Student: The target is a bacterial type I restriction modification DNA specificity domain-containing protein: MQRNGSDNVYLSEIAQIYQPQTISSAELTEDGFLVYGANGIIGKYKDYNHKTEQICITCRGNTCGMVNYTKPMSWITGNAMVINTDKYQDKVYKKYLYHYLSAYNFNSIISGSGQPQIVRTPLEKLKITLPTISEQKQKAMILDKIQDKIEINHNVLNLYILQKQYLLRQMFI

The starting minibinder is: SEEERELEEFRRELEAFDRRFAEAMERADPGFAAFYRRQRRRYGDDAQGLINAIRRFVLARGHDDVFPAAAALFEELEEVL

In silico complex, binder last:
Amino acid sequence: MQRNGSDNVYLSEIAQIYQPQTISSAELTEDGFLVYGANGIIGKYKDYNHKTEQICITCRGNTCGMVNYTKPMSWITGNAMVINTDKYQDKVYKKYLYHYLSAYNFNSIISGSGQPQIVRTPLEKLKITLPTISEQKQKAMILDKIQDKIEINHNVLNLYILQKQYLLRQMFI
Amino acid sequence: SEEERELEEFRRELEAFDRRFAEAMERADPGFAAFYRRQRRRYGDDAQGLINAIRRFVLARGHDDVFPAAAALFEELEEVL
Repeated sequence: MQRNGSDNVYLSEIAQIYQPQTISSAELTEDGFLVYGANGIIGKYKDYNHKTEQICITCRGNTCGMVNYTKPMSWITGNAMVINTDKYQDKVYKKYLYHYLSAYNFNSIISGSGQPQIVRTPLEKLKITLPTISEQKQKAMILDKIQDKIEINHNVLNLYILQKQYLLRQMFI
Repeated sequence: SEEERELEEFRRELEAFDRRFAEAMERADPGFAAFYRRQRRRYGDDAQGLINAIRRFVLARGHDDVFPAAAALFEELEEVL
């Protein structure tokens, strides 16, 4: 049925939005917990600053506007903006919002002439269409399964291409 | 070579899997299946573009348009995956 709040909630009404503390590249380790930054996963670290899975948006650089969904027990560094819905589970299903933001065109709020960035305030004021929790969950579950299938096919195809390239490099002259 | 044969067999298996997935979608929601096939042709190996196009389609559909298709698709995907 038609919903009464489908286009009138701000992102800040359903998520805590913040940039976490930055760690330097010199502190990254070879083993440990994943670190999410400007280009998704940028390394590992001895500790984590988020116990739960999080949505984060790259807020600086050439990948500005990229949306990631982190593993639990991860470090998210300050060149990513965290969209933390953990206190709003009665209003929003986290995976629904992940897919919603992943499909969102952020171009209107990306600024900076040579250094693209998304600042907090325009992001806080994004209007989010929220159907019922039941619909959010169903849409998220179907999108999760389709994403998994597409990623499996993509990873398998990449392995095939890499093996083909390896075979070509092994040709004897 | 044996490696080339293995890679070709692997590619064929991937194509067969993709075909079964598309057929499961057709049984669950023919309109969505037709859309999916079109996006597959458009985006090719651009997985991110494909995923985002599908997200926009699913998210834009109304409540009643999604619920029957979602349930049927889950059942069909469990049989394929």

Where do they meet?

Tutor: Mainly along the target's helical stretch from Glu135 to Leu167, with a second patch from Tyr96 to Ala103. Binder helices 1, 3 and 4 make most contacts. Residues numbered up to 81 here are the binder's, and higher ones the target's. None of these binders has been made or assayed; all structures and binding effects are predictions.

Student: What do p.Asp18Leu, p.Asn52Thr and p.Phe74Trp do?

Tutor: This variant comes out behind in the prediction, so the start remains the incumbent, our best so far. Leucine cannot replace Asp18's salt bridge to target Lys149 or its hydrogen bond to Asn153. Trp74 keeps Lys145 but loses Met141 and Ile142. Either loss could matter.

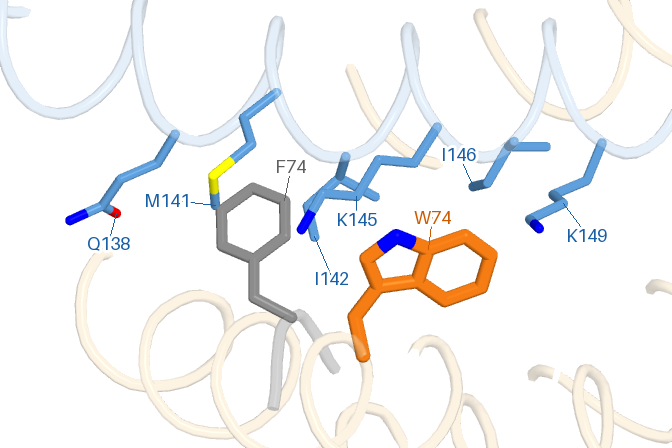
The mutation p.Phe74Trp, old side chain gray and new orange, with target residues including Met141, Ile142 and Lys145 in blue. These views use one predicted model apiece and draw its polar contacts as dashes; the description keeps to bonds found in a majority of the models.

Student: And p.Val58Asp with p.Phe74Met?

Tutor: They are predicted to be very harmful, and no reliable binding arrangement emerges. Val58 ordinarily rests against target Lys139 and Leu143. Burying a charge beside that leucine is probably costly, though Phe74's ring disappears too.

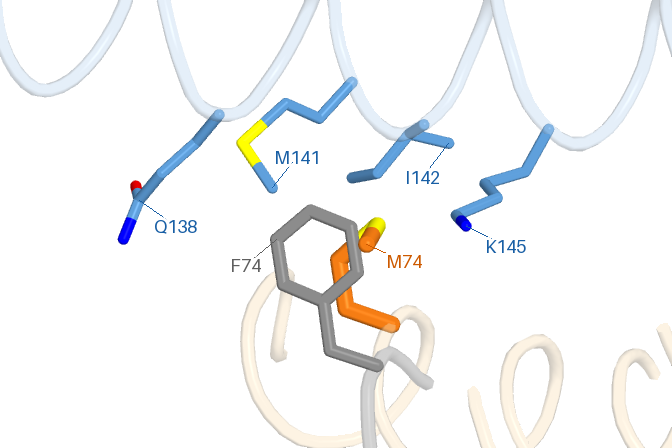
The mutation p.Phe74Met near target Met141, Ile142 and Lys145.

Student: What about p.Glu76Arg?

Tutor: It comes out ahead in the prediction and becomes the incumbent. Neither side chain at this helix 4 position steadily touches the target. Elsewhere, Phe17 gains contact with target Ile152, and Glu78 with Lys145, suggesting an indirect benefit.

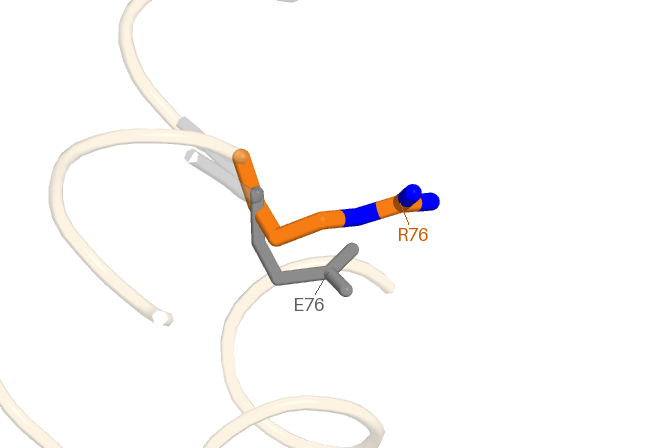
The mutation p.Glu76Arg, with no target residue close enough to draw.

Student: How about p.Phe17Tyr, p.Arg61Phe and p.Phe67Gly?

Tutor: Together they are predicted to be harmless, about level with the incumbent, which stays. Tyr17 keeps target Lys149 but loses Ile152. Loop residue 61 still bonds to Lys139 through its backbone, which needs no particular side chain. Gly67 gives up Glu135, Gln138 and Lys139, so that ring seems dispensable here.

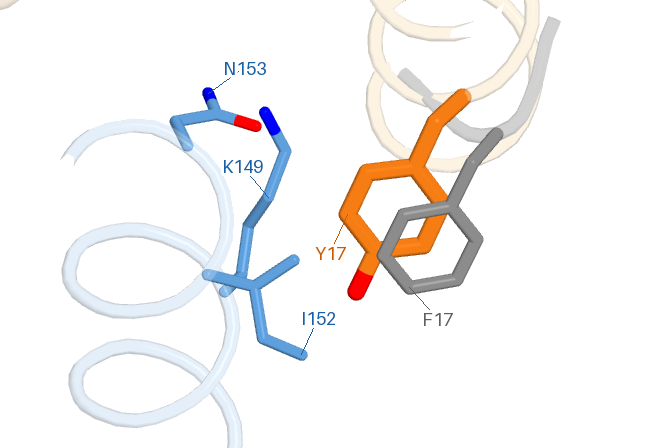
The mutation p.Phe17Tyr beside target Lys149, Ile152 and Asn153.

Student: And p.Phe67Met with p.Leu77Phe?

Tutor: That pair comes out behind in the prediction. Met67 retains only target Gln138. Phe77 still meets Lys145, but binder Glu78 and Leu81 lose it. Since glycine at 67 can be tolerated, the bulkier residue 77 may be disturbing helix 4.

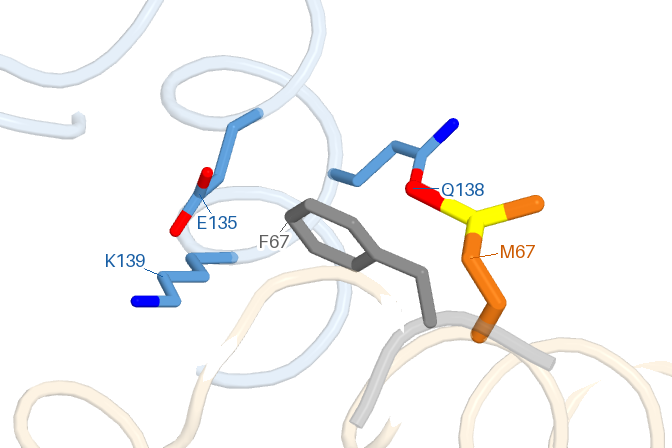
The mutation p.Phe67Met with target Glu135, Gln138 and Lys139.

Student: What happens with p.Glu8His, p.Arg61Glu and p.Phe67Ile?

Tutor: The prediction puts them behind. Residues 59 and 61 lose their backbone hydrogen bonds to target Lys139, which instead pairs with binder Asp64, perhaps a poor exchange. Ile67 also loses Glu135, while position 8 has no lasting contact either way.

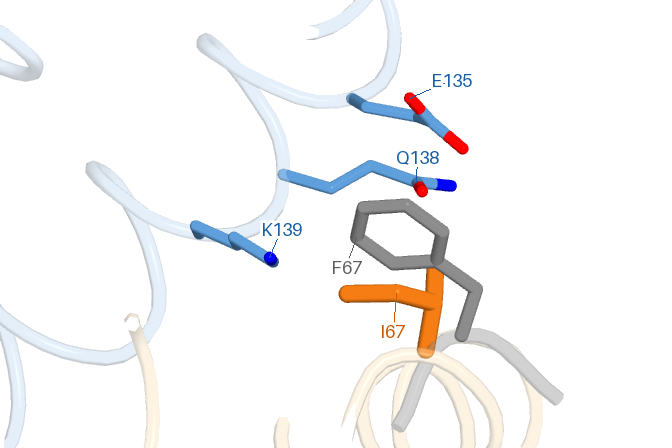
The mutation p.Phe67Ile with target Glu135, Gln138 and Lys139.

Student: And p.Glu3Ala, p.Arg55Leu and p.Phe74Tyr?

Tutor: They come out far behind in the prediction, with the binder's placement uncertain. In the incumbent, Arg55 on helix 3 hydrogen-bonds to target Tyr98 and His99 and lies against Ser102, Ala103 and Leu143. Leucine lacks that reach and polar tip, making it a suspect, though Glu3 and Phe74 also touch the target.

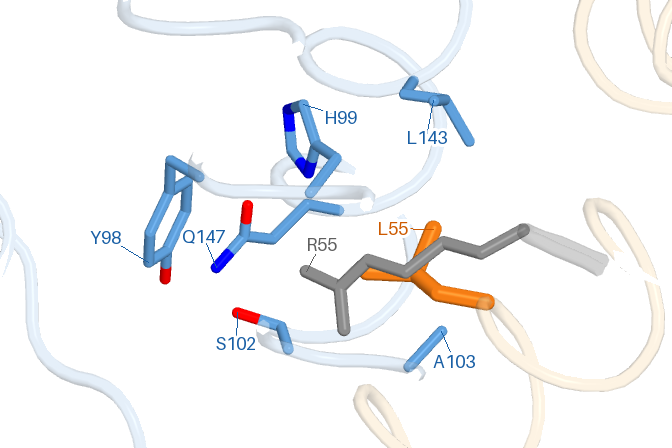
The mutation p.Arg55Leu among target Tyr98, His99, Ser102 and Leu143.

Student: What about p.Glu4Met with p.Glu75Ala?

Tutor: These are predicted to be helpful, and both join Arg76 in the incumbent. Glu4 only grazes target Met171, whereas Met4 settles against Leu167, a hydrophobic match. Nearby, Glu8 gains a hydrogen bond to Tyr160. Position 75 stays off the interface, so Met4 is the likelier contributor, but neither is tried alone.

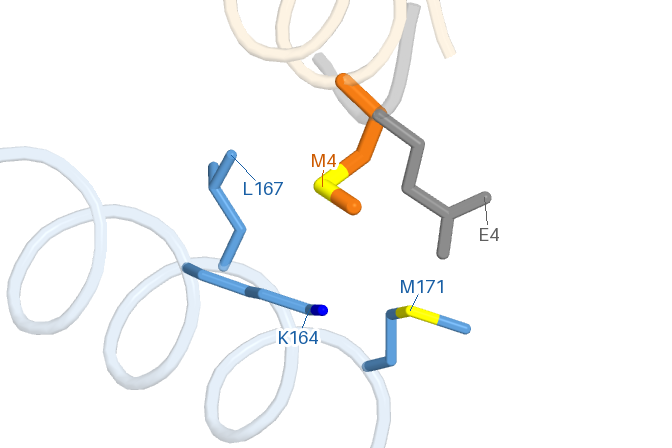
The mutation p.Glu4Met near target Lys164, Leu167 and Met171.

Student: And p.Glu8Val?

Tutor: It is predicted to be harmful. Valine cannot make Glu8's hydrogen bond to target Tyr160 and finds no substitute contact, which suggests that bond is useful.

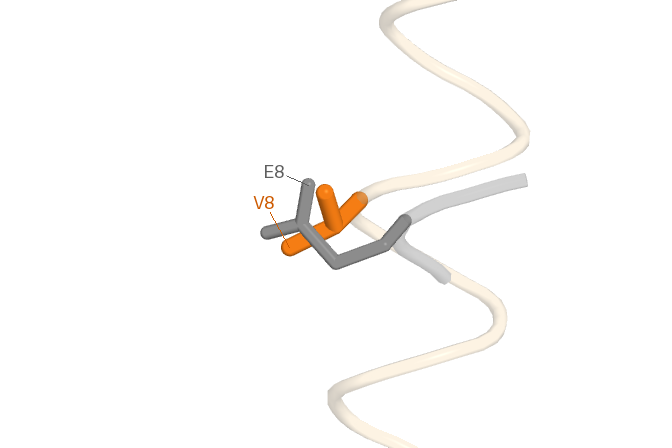
The mutation p.Glu8Val, old binder overlaid on the new pose, with no target residue close enough to draw.

Student: How do p.Asp45Val and p.Asn52Gln fare?

Tutor: They come out far behind in the prediction. Both positions go from glancing contacts to hydrogen bonds: Val45's backbone to target His154, and Gln52 to Ser102's backbone. Meanwhile Leu59 loses Tyr100 and Leu81 loses Lys145. These contacts do not readily explain so large a drop.

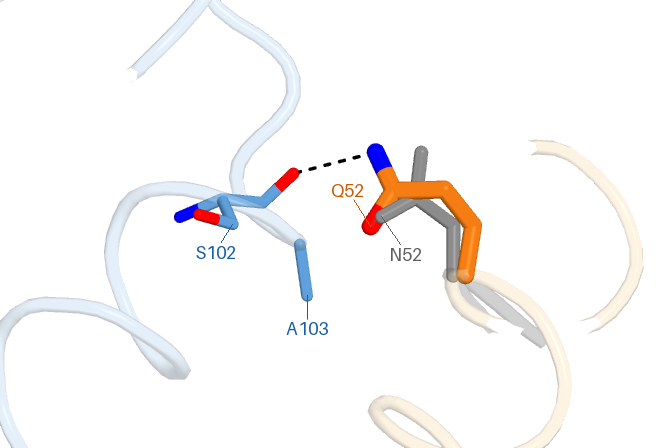
The mutation p.Asn52Gln beside target Ser102 and Ala103.

Student: What does p.Glu13Arg do?

Tutor: The prediction places it behind. Neither residue at this helix 1 position holds onto the target, so contacts offer no clear reason. The swap that helps at 76 does not transfer here.

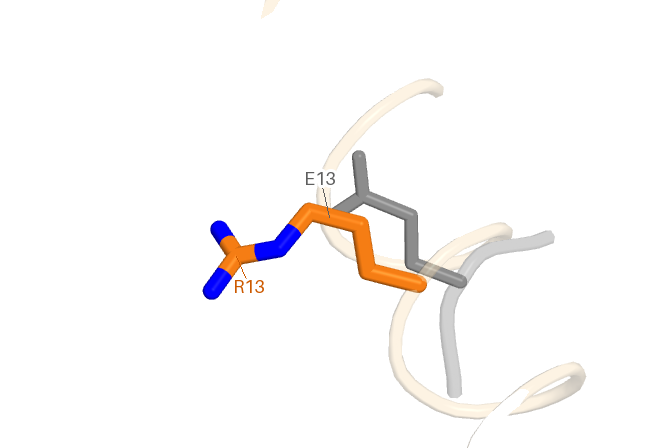
The mutation p.Glu13Arg, with no target residue close enough to draw.

Student: And p.Leu7Arg with p.Leu59Tyr?

Tutor: They are predicted to be very harmful. Arg7 abandons leucine's seat on target Tyr160, Gln163 and Lys164, and neighbouring Glu3, Met4 and Glu8 lose contacts too. Tyr59 adds hydrogen bonds to the backbones of Tyr96 and Tyr100, but loosening the start of helix 1 plausibly outweighs them.

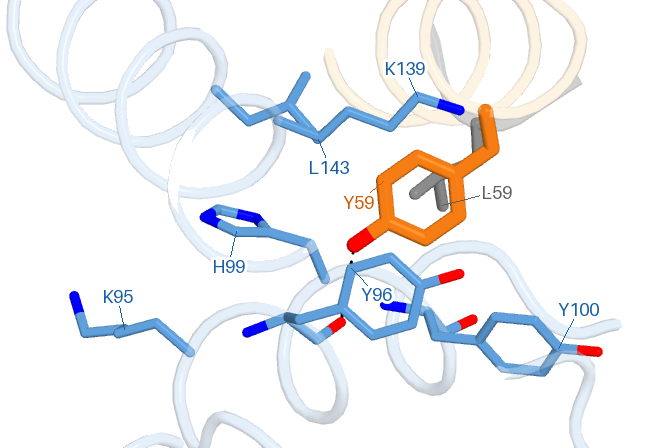
The mutation p.Leu59Tyr among target Tyr96, His99, Tyr100 and Leu143.

Student: What about p.Glu8Val, p.Asn52Leu and p.Arg56Ile?

Tutor: This variant falls far behind in the prediction and yields no dependable complex. Val8 is already unfavorable alone. Asn52 and Arg56 only skim the target around Ala103, and making that rim greasy may add to the cost.

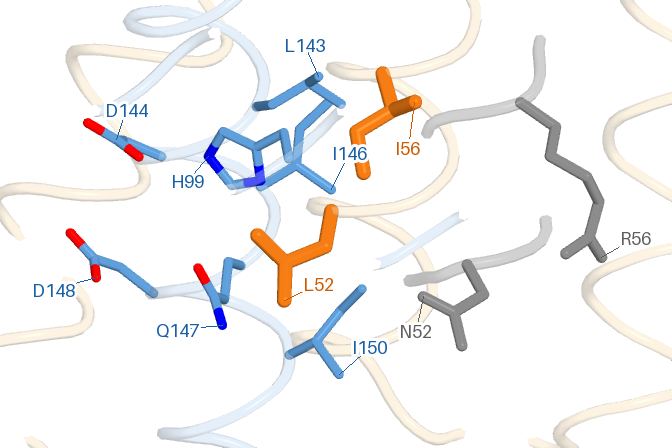
The mutations p.Asn52Leu and p.Arg56Ile overlaid on the earlier pose, with target His99, Leu143 and Gln147.

Student: And p.Phe17Leu with p.Arg55Leu?

Tutor: The pair is predicted to be very harmful, leaving the docking unresolved. It removes Phe17's ring from target Lys149 and the arginine that bonds to His99. Both variants carrying Leu55 fare alike, implicating it without isolating it.

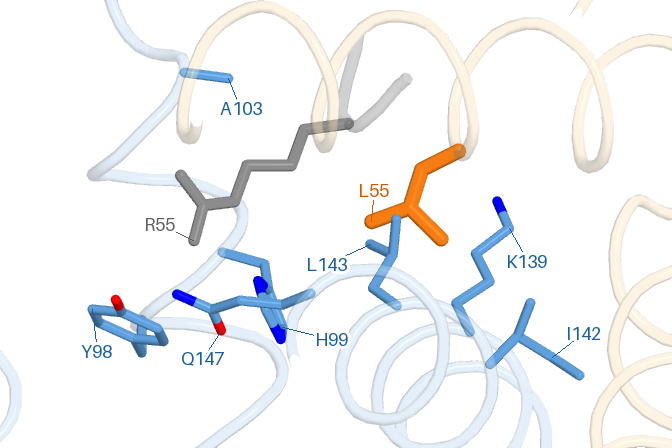
The mutation p.Arg55Leu overlaid on the earlier pose, with target Tyr98, His99 and Leu143.

Student: How about p.Ile54Trp, p.Val58Gln and p.Arg61Ile?

Tutor: They land far behind in the prediction, without a trustworthy structure of the complex. The incumbent's Ile54 and Val58 fit against target Ile146 and Leu143, respectively. Tryptophan may crowd that surface, and glutamine brings polarity to a hydrophobic spot.

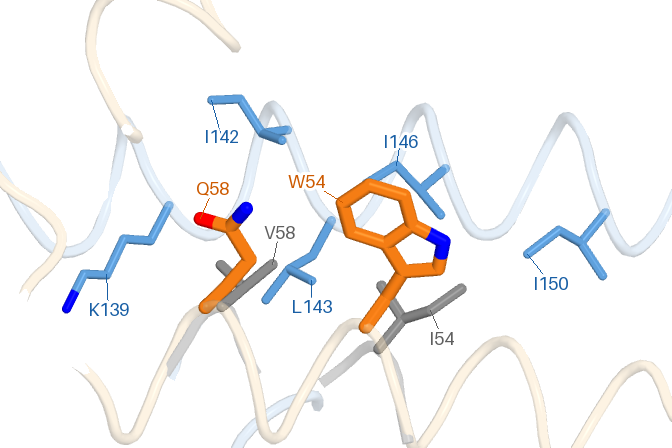
The mutations p.Val58Gln and p.Ile54Trp near target Lys139, Leu143 and Ile146.

Student: And p.Asp18Val, p.Arg56Gly and p.Leu73Ile?

Tutor: These are predicted to be very harmful, and the binder cannot be placed reliably. Valine cannot make Asp18's polar links to target Lys149 and Asn153, glycine may destabilize helix 3, and isoleucine reshapes the side chain facing Ile142. Any could contribute.

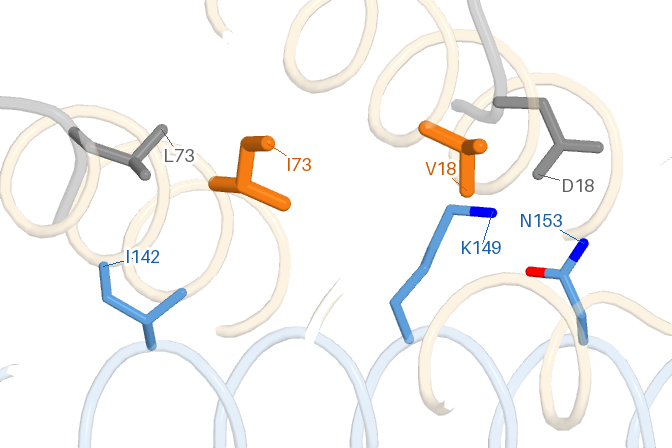
The mutations p.Asp18Val and p.Leu73Ile overlaid on the earlier pose, with target Ile142, Lys149 and Asn153.

Student: What about p.Phe17Tyr, p.Phe32Leu and p.Arg37Ala?

Tutor: They come out ahead in the prediction and enter the incumbent. Tyr17 keeps target Lys149, Leu32 keeps Ile146, and position 37 stays off the interface. Binder Tyr36 newly reaches Ile146 and Ile150. Perhaps the smaller Leu32 lets helix 2 settle differently, but the credit belongs to the group.

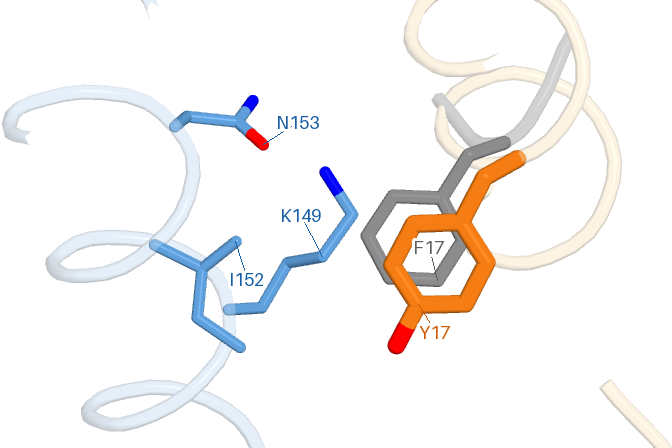
The mutation p.Phe17Tyr beside target Lys149, Ile152 and Asn153.

Student: Which design is best overall?

Tutor: That one, far ahead of the start in the prediction and with a confidently modelled interface. It carries p.Glu4Met, p.Phe17Tyr, p.Phe32Leu, p.Arg37Ala, p.Glu75Ala and p.Glu76Arg: SEEMRELEEFRRELEAYDRRFAEAMERADPGLAAFYARQRRRYGDDAQGLINAIRRFVLARGHDDVFPAAAALFARLEEVL

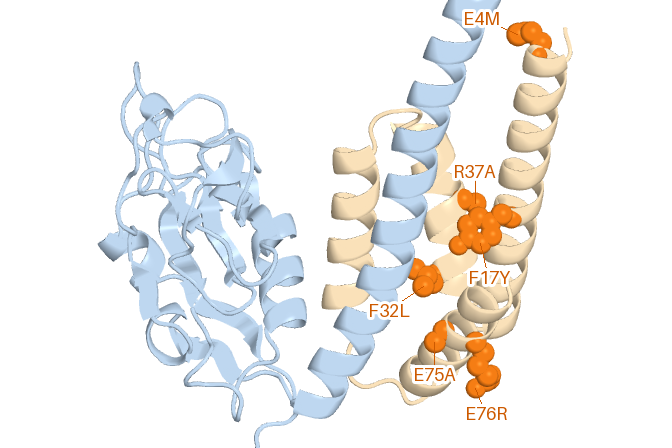
The final complex, target pale blue and binder pale orange, with side chains that differ from the start as orange spheres.

Student: So what does this target want from a binder?

Tutor: The predictions favor a hydrophobic centre, with aliphatic Leu50, Ile51, Ile54, Val58 and Leu59 covering target Leu143, Ile146 and Ile150, joined by Leu32 and Tyr36. On helix 1, they favor nonpolar Met4 and Leu7 against the target's Tyr160 to Leu167 stretch, and an aromatic residue 17 against Lys149.

Around these, they favor specific polar partners: Glu8 for target Tyr160, Asp18 for Lys149 and Asn153, and Arg55 for Tyr98 and His99. Of these, only Glu8 is probed alone. Away from the interface, arginine is favored at 76 but not at 13.

They argue against charge at 7, polarity at 58, extra bulk at 54, hydrophobic replacements at 8, 18 or 55, and changing Asn52 or Phe74, though most of those warnings rest on combined mutations.